# Designing a minibinder against a Mailhella nitroreductase

The target, a nitroreductase family protein from Mailhella: MDITQAIATRRSIRSYTNEPVTKEELERLVSLAVKAPTGSGMEPWGFVALQDRREIDELSERIKKKVLDNLEDYPQFSQYETWLRSDKYHIFNHAGTVLIIYGDTNSHWHVYDCSLVAGNIMLAGQDEGIGCCWIGFAEALFDDAAFKAAHQVPEHFHLVATLSMGHTKVPVPPCTRKPPVFFSWN

The starting binder, 64 residues long: LQEYIERINKAKTLEEKRKLVFQMMDAAFIYMDENDKGDGETEKLDEEILDTIYSYASQYMDGF

The predicted pose of the binder on its target:
Amino acid sequence: MDITQAIATRRSIRSYTNEPVTKEELERLVSLAVKAPTGSGMEPWGFVALQDRREIDELSERIKKKVLDNLEDYPQFSQYETWLRSDKYHIFNHAGTVLIIYGDTNSHWHVYDCSLVAGNIMLAGQDEGIGCCWIGFAEALFDDAAFKAAHQVPEHFHLVATLSMGHTKVPVPPCTRKPPVFFSWN
Amino acid sequence: LQEYIERINKAKTLEEKRKLVFQMMDAAFIYMDENDKGDGETEKLDEEILDTIYSYASQYMDGF
């Protein structure tokens, strides 16, 4: 797949086949993604790969409960209350892989650098039929000290991105974007 | 679901489509919760509903 096509056709994917993303496939995608530009050459990223479906399902329920029990602390999520209360909603869309990207806060640029890595993963995955969706609800849990300690994430690494990943089941057609706005062009 | 799909397809702006997709997702989760019999036929129907609503979410609400 050429790069222009990958960029033009990339969509968030929320329906996945039962075919697993293999450890080899995930390692290859991450190895490509870390070629992103990085501030001062710091490479301020670290990863947690979750591929145990039982653990992923339990984390989905745990995040839903935490948000619902503390809605006043998550105003950005309050509009999703109906979804979160439903036993049928899975925060990770029943993905068999969840990739968590942490940024080293010793870098001023860690959020930017890690976000570029996440973008690279989403583009590179398309060449192998792997779809991704960035999961905002994970902010409720994956930066907690206890969660990070359980996964050996150093305290000074902070959450940047959480990607659900799987082989695409239902393809998504390109959507329309507003024309880009140029505030100046000299 | 089909009623929402028709309205989404007829809506003229991305903003209108996004509102309808959100409403469809709410209605779908309520429906699935109210009709949960805990059997294989319900699970298969739920999967079909989820695939449909998630396709529309990805099309018009790309990312959360």

The target site includes a largely aromatic stretch from Q79 to Y89, which faces the binder's helix 2. Positively charged target loops around R11, R14 and K169 meet the binder's helix 3 and the tail after it.

All structures and binding outcomes here are computed predictions, with no experimental measurements behind them. Each design is compared with the baseline, the best design so far.

## Helix 2 and the tail

Q: Tell me whether M25->F/F29->W affects how the binder binds the target.

A: It seems to: predicted binding weakens. Both helix 2 positions still lie against target W83, and W29 also reaches target T82. However, binder D26 loses its hydrogen bond to W83, I30 leaves T82, and Y54 leaves target Y89. The larger rings may displace their neighbours.

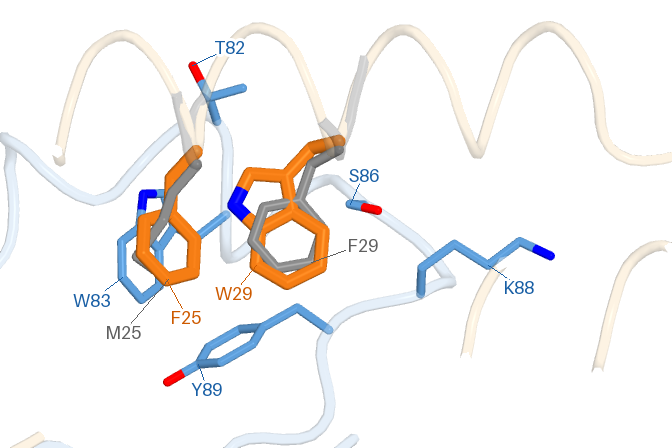
F29->W and M25->F by target T82, W83 and Y89, with old side chains gray, new ones orange and target residues blue. These views use one predicted model apiece and draw its polar contacts as dashes; the text counts only contacts that most of the models share.

Q: Is M32->K/D33->E neutral as far as binding goes?

A: No, it is predicted to be highly detrimental, and no reliable bound arrangement emerges. In the baseline, M32 rests against target K88 and D33 hydrogen-bonds to target S86. A lysine might repel K88, and the longer glutamate might overshoot S86.

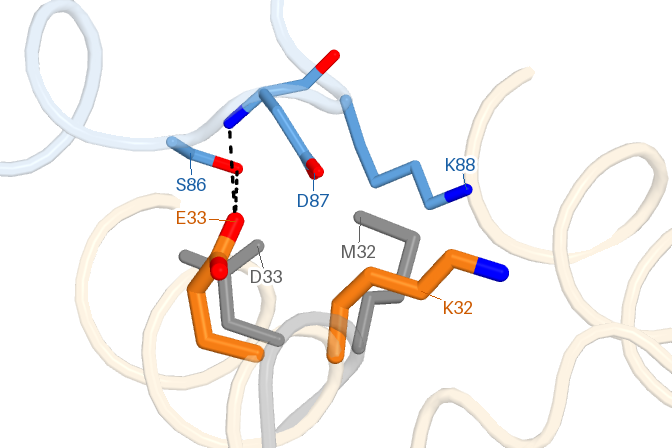
D33->E and M32->K near target S86, D87 and K88.

Q: Is the D36->G/S58->D/F64->M variant a stronger binder?

A: No, it is predicted to be weaker. Glycine removes the salt bridge between the binder's loop and target K88. D58, in helix 3, gains one with target R14. At the tail's tip, M64 gives up R14 but reaches target F137 and the backbone of W134 and G136. The losses apparently outweigh the gains.

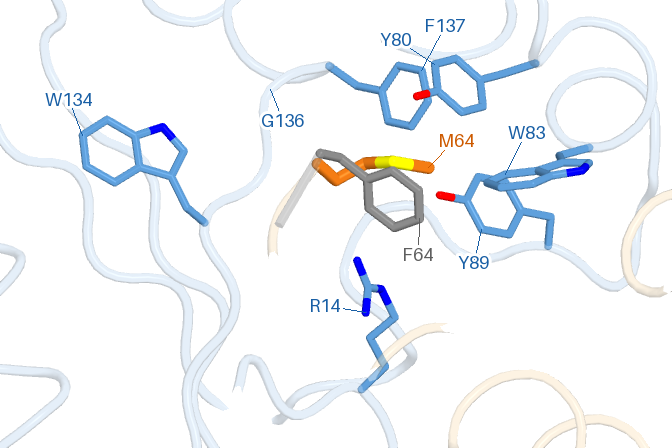
F64->M among target R14, Y80, W83, W134, G136 and F137.

Q: True or false: F29->W/D36->F/S58->R would cost the binder some of its binding.

A: True, and the predicted loss is large, with no dependable placement on the target. Phenylalanine cannot replace D36's salt bridge to target K88, and R58 would bring positive charge toward target R11 and R14. Either could contribute, as could the extra bulk of W29.

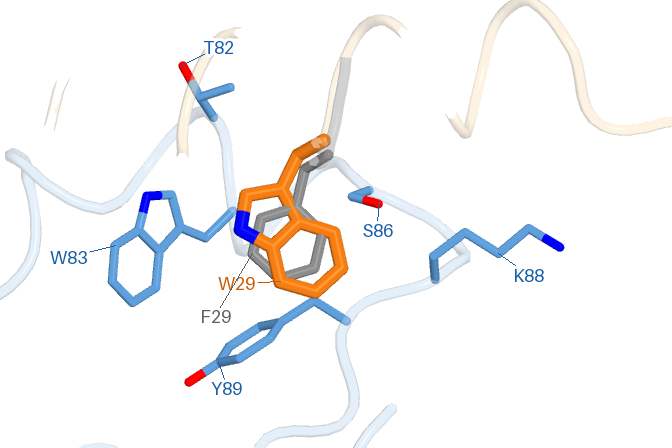
F29->W beside target T82, W83, S86, K88 and Y89.

Q: In terms of binding, is D46->I/F64->W an improvement or a regression?

A: Neither; it is predicted to perform on par, so the baseline stays. I46, in helix 3, touches target K88 without the old salt bridge, but binder D33 forms one instead, perhaps compensating. W64 keeps target R14 and W83, trades Y80 for F137, and hydrogen-bonds to Y89.

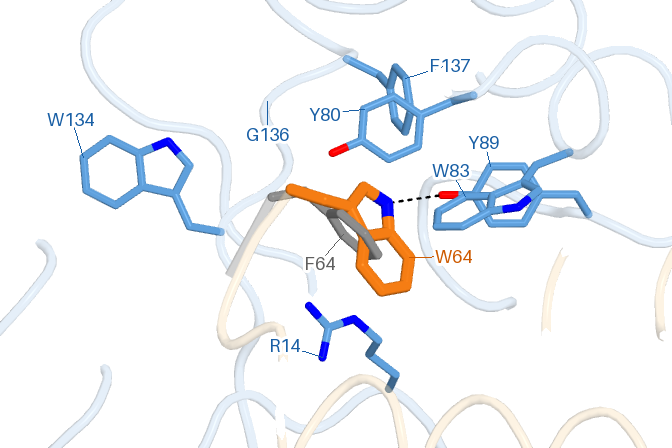
F64->W among target R14, Y80, W83, Y89 and F137.

## Helix 3 and its neighbours

Q: Does E48->K/S58->D/G63->Y leave binding unchanged?

A: No, predicted binding goes up, and all three changes enter the baseline. S58 hydrogen-bonded to target R14; D58 forms a salt bridge with it, binds its backbone and fits against target S12 and I13. Y63 exchanges glycine's backbone bond to S12 for packing on target W134, while binder F64 gains target G136 and F137. Binder D62 loses its salt bridges to target R10 and R11, and position 48 has no lasting contact before or after.

Charge pairing and aromatic packing plausibly help, but no change is isolated, and D58 has already appeared in a weaker design.

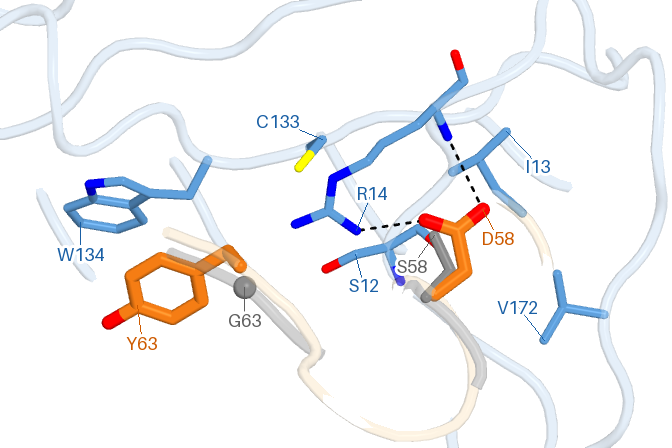
S58->D and G63->Y near target S12, I13, R14 and W134.

Q: Tell me whether L50->M/Q59->L affects how the binder binds.

A: It seems to: modelled binding weakens. Position 50 only grazes the target either way. L59 preserves Q59's backbone bond to target R11 and its packing on V172 and P173. Binder D51 stops packing on target K169, but the contacts offer little explanation otherwise.

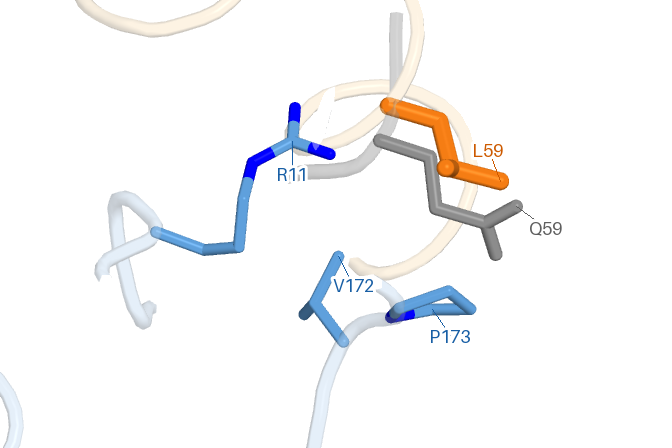
Q59->L beside target R11, V172 and P173.

Q: Is D51->A/F64->Y neutral for binding?

A: No, it is predicted to be very harmful. D51 hydrogen-bonds to target S15, pairs with K169 and touches V170; alanine does none of this. Binder E47 also loses its salt bridge to K169. Y64 keeps its packing partners but swaps a backbone bond with target G136 for a hydrogen bond to R14. Losing the grip on K169 seems the likelier cause.

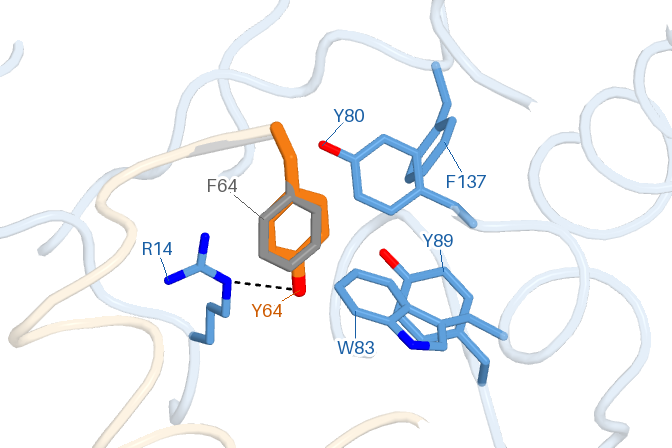
F64->Y among target R14, Y80, W83 and F137.

Q: Is the F29->Y/I30->M/Y54->E variant a stronger binder?

A: No, it is expected to be much weaker. Y29 and M30 keep their predecessors' partners, but E54 hardly reaches target R14 and N93, where Y54 packed. Binder D36 and D46 stop packing on target K88, and E47 loses its salt bridge to K169. An acid near arginine looks attractive, yet the ring's broad surface may matter more here.

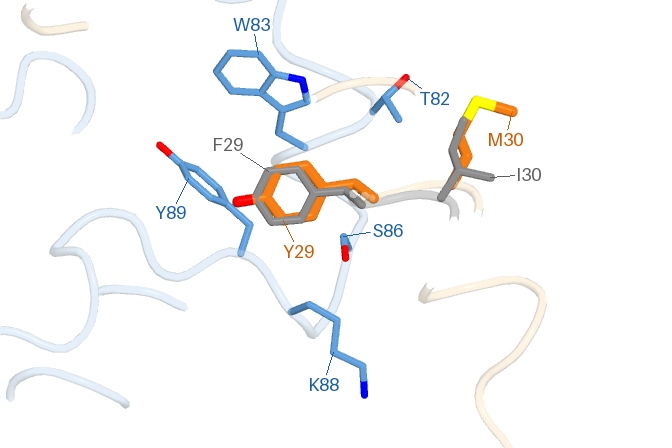
F29->Y and I30->M against target T82, W83, K88 and Y89.

Q: True or false: Q59->D/M61->E/F64->M would cost the binder some binding.

A: True, binding is predicted to fall. D59 forms a salt bridge with target R11 but abandons V172 and P173. Where M61 only brushed target W83, E61 hydrogen-bonds to Y80. M64 leaves W83 and reaches target F77. Meanwhile, binder D58 shifts toward R11, losing its packing on target I13 and R14. The new polar contacts may not repay that rearrangement.

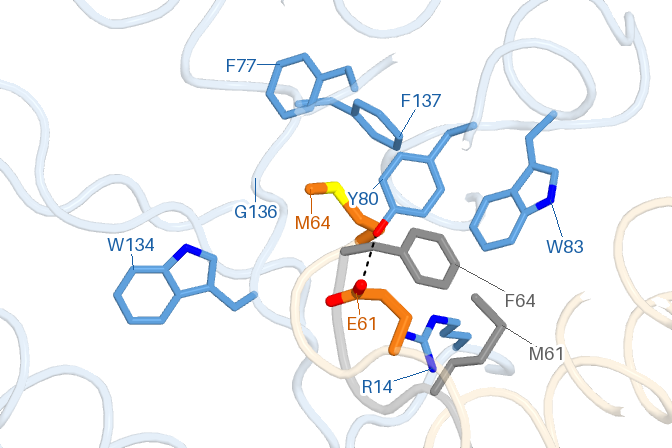
F64->M and M61->E near target R14, F77, Y80, W83 and F137.

Q: Is D26->M/D58->Q an improvement or a regression in binding?

A: A predicted regression. M26 still touches target T82 but loses the hydrogen bond to W83. Q58 binds the backbone of target R14 and S15 but, being uncharged, cannot keep the salt bridge to R14. Both changes remove an acid with a specific partner, so either may be responsible.

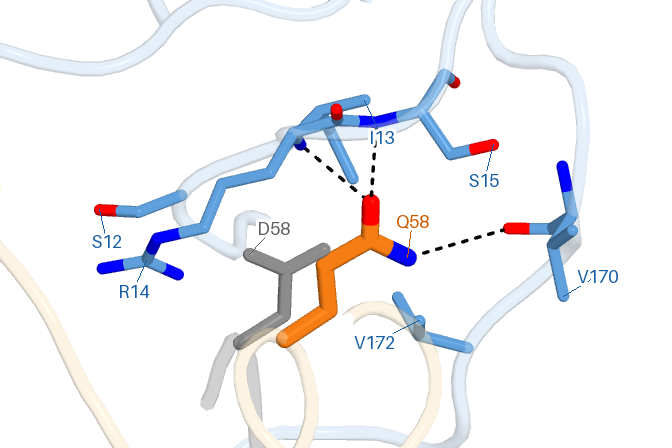
D58->Q beside target I13, R14, S15 and V172.

Q: Does F22->L/D58->E/F64->M leave binding unchanged?

A: No, computed binding drops sharply. L22, in helix 2, keeps target W83 but loses Q79 and Y80. E58 retains the charge without the salt bridge to target R14, suggesting that length matters too. M64 keeps only target Y80 and W83, losing R14, G136 and F137.

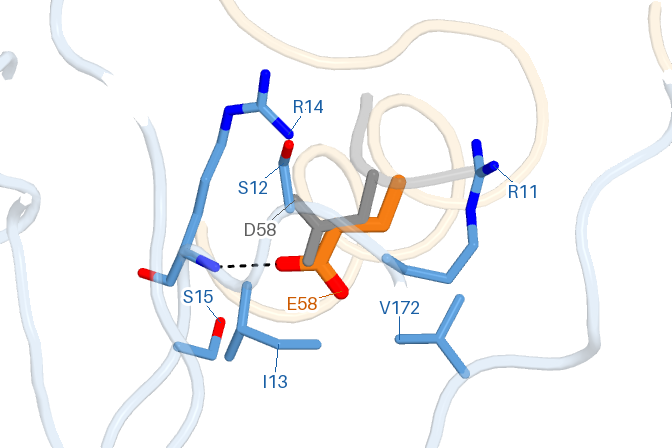
D58->E beside target R11, S12, I13, R14 and V172.

## The rim and centre of the interface

Q: Tell me whether L20->I/M61->L affects how the binder binds.

A: It seems to: predicted binding improves, and both changes join the baseline. Position 20, in helix 2, has no persistent target contact, and position 61, in helix 3, just skims target W83 before and after. The contacts do not explain the gain; a subtle effect on the binder's own packing is one possibility.

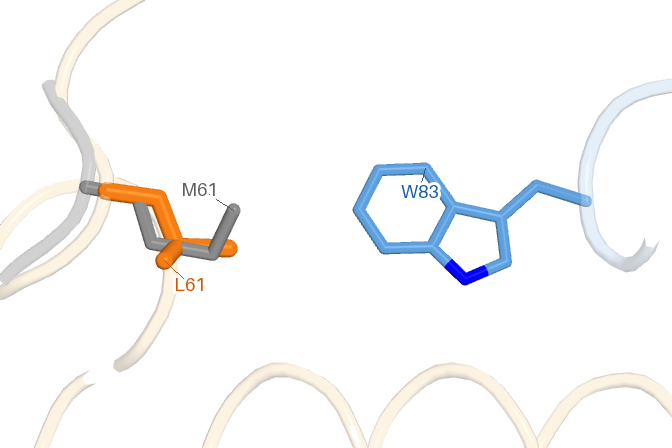
M61->L near target W83.

Q: Is F29->Q/D33->N/Y54->F neutral for binding?

A: No, the prediction is much worse, and the binder finds no convincing position. Glutamine removes the ring that lies against target W83, S86, K88 and Y89. N33 removes the charge beside S86, and F54 drops the hydroxyl from the ring on target R14. Losing F29 is a plausible cause, though not an isolated one.

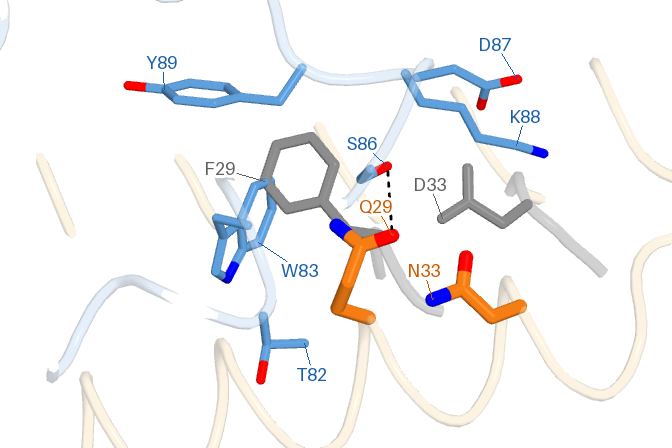
F29->Q and D33->N near target W83, S86, K88 and Y89.

Q: Is the M32->I/D58->S/Y63->F variant a stronger binder?

A: No, it is predicted to be far weaker. S58 returns to hydrogen bonding with target R14, without a salt bridge. F63 leaves target W134 for R14, Y80 and W83. I32 still touches target K88, but binder F29 and D46 lose hold of it. Several small disruptions may add up.

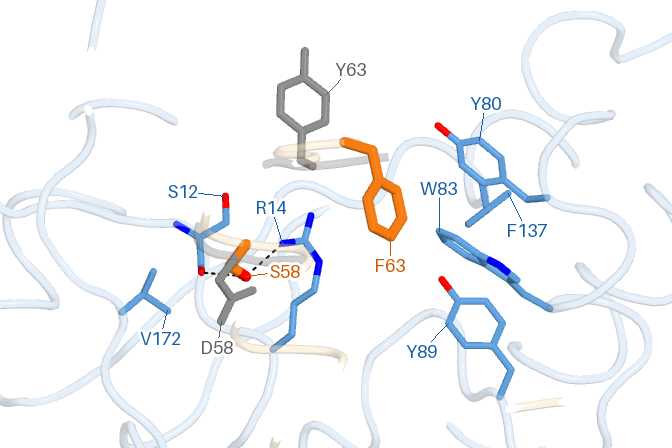
D58->S and Y63->F near target S12, R14, Y80 and W83.

## What the target wants

The best design carries L20->I/E48->K/S58->D/M61->L/G63->Y. It is predicted to bind far better than the start, with a confidently modelled interface.

Its sequence: LQEYIERINKAKTLEEKRKIVFQMMDAAFIYMDENDKGDGETEKLDEKILDTIYSYADQYLDYF

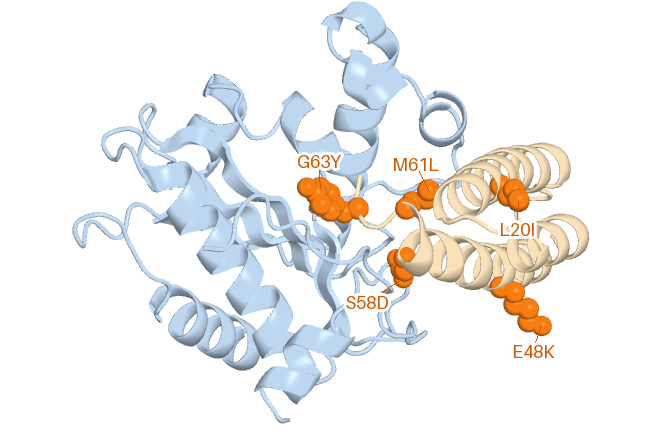
The final complex, with the target pale blue, the binder pale orange and the changed side chains as orange spheres.

These preferences are inferred from changes made in groups. The predictions favor hydrophobic cover for target W83 and its neighbours, supplied by binder F22, M25, F29 and an aromatic residue at 64. They also favor binder Y54 against target R14, Y63 against W134, and Q59 beside V172 and P173.

Around that packing, they favor precisely placed acids on the binder: D26 for target W83, D33 for S86, D36 for K88, E47 and D51 for K169, and D58 for R14. Binder D46 appears more negotiable.

The predictions argue against positive charge at binder positions 32 and 58, larger or polar replacements for F29, methionine at 64, and trading established packing for extra acids.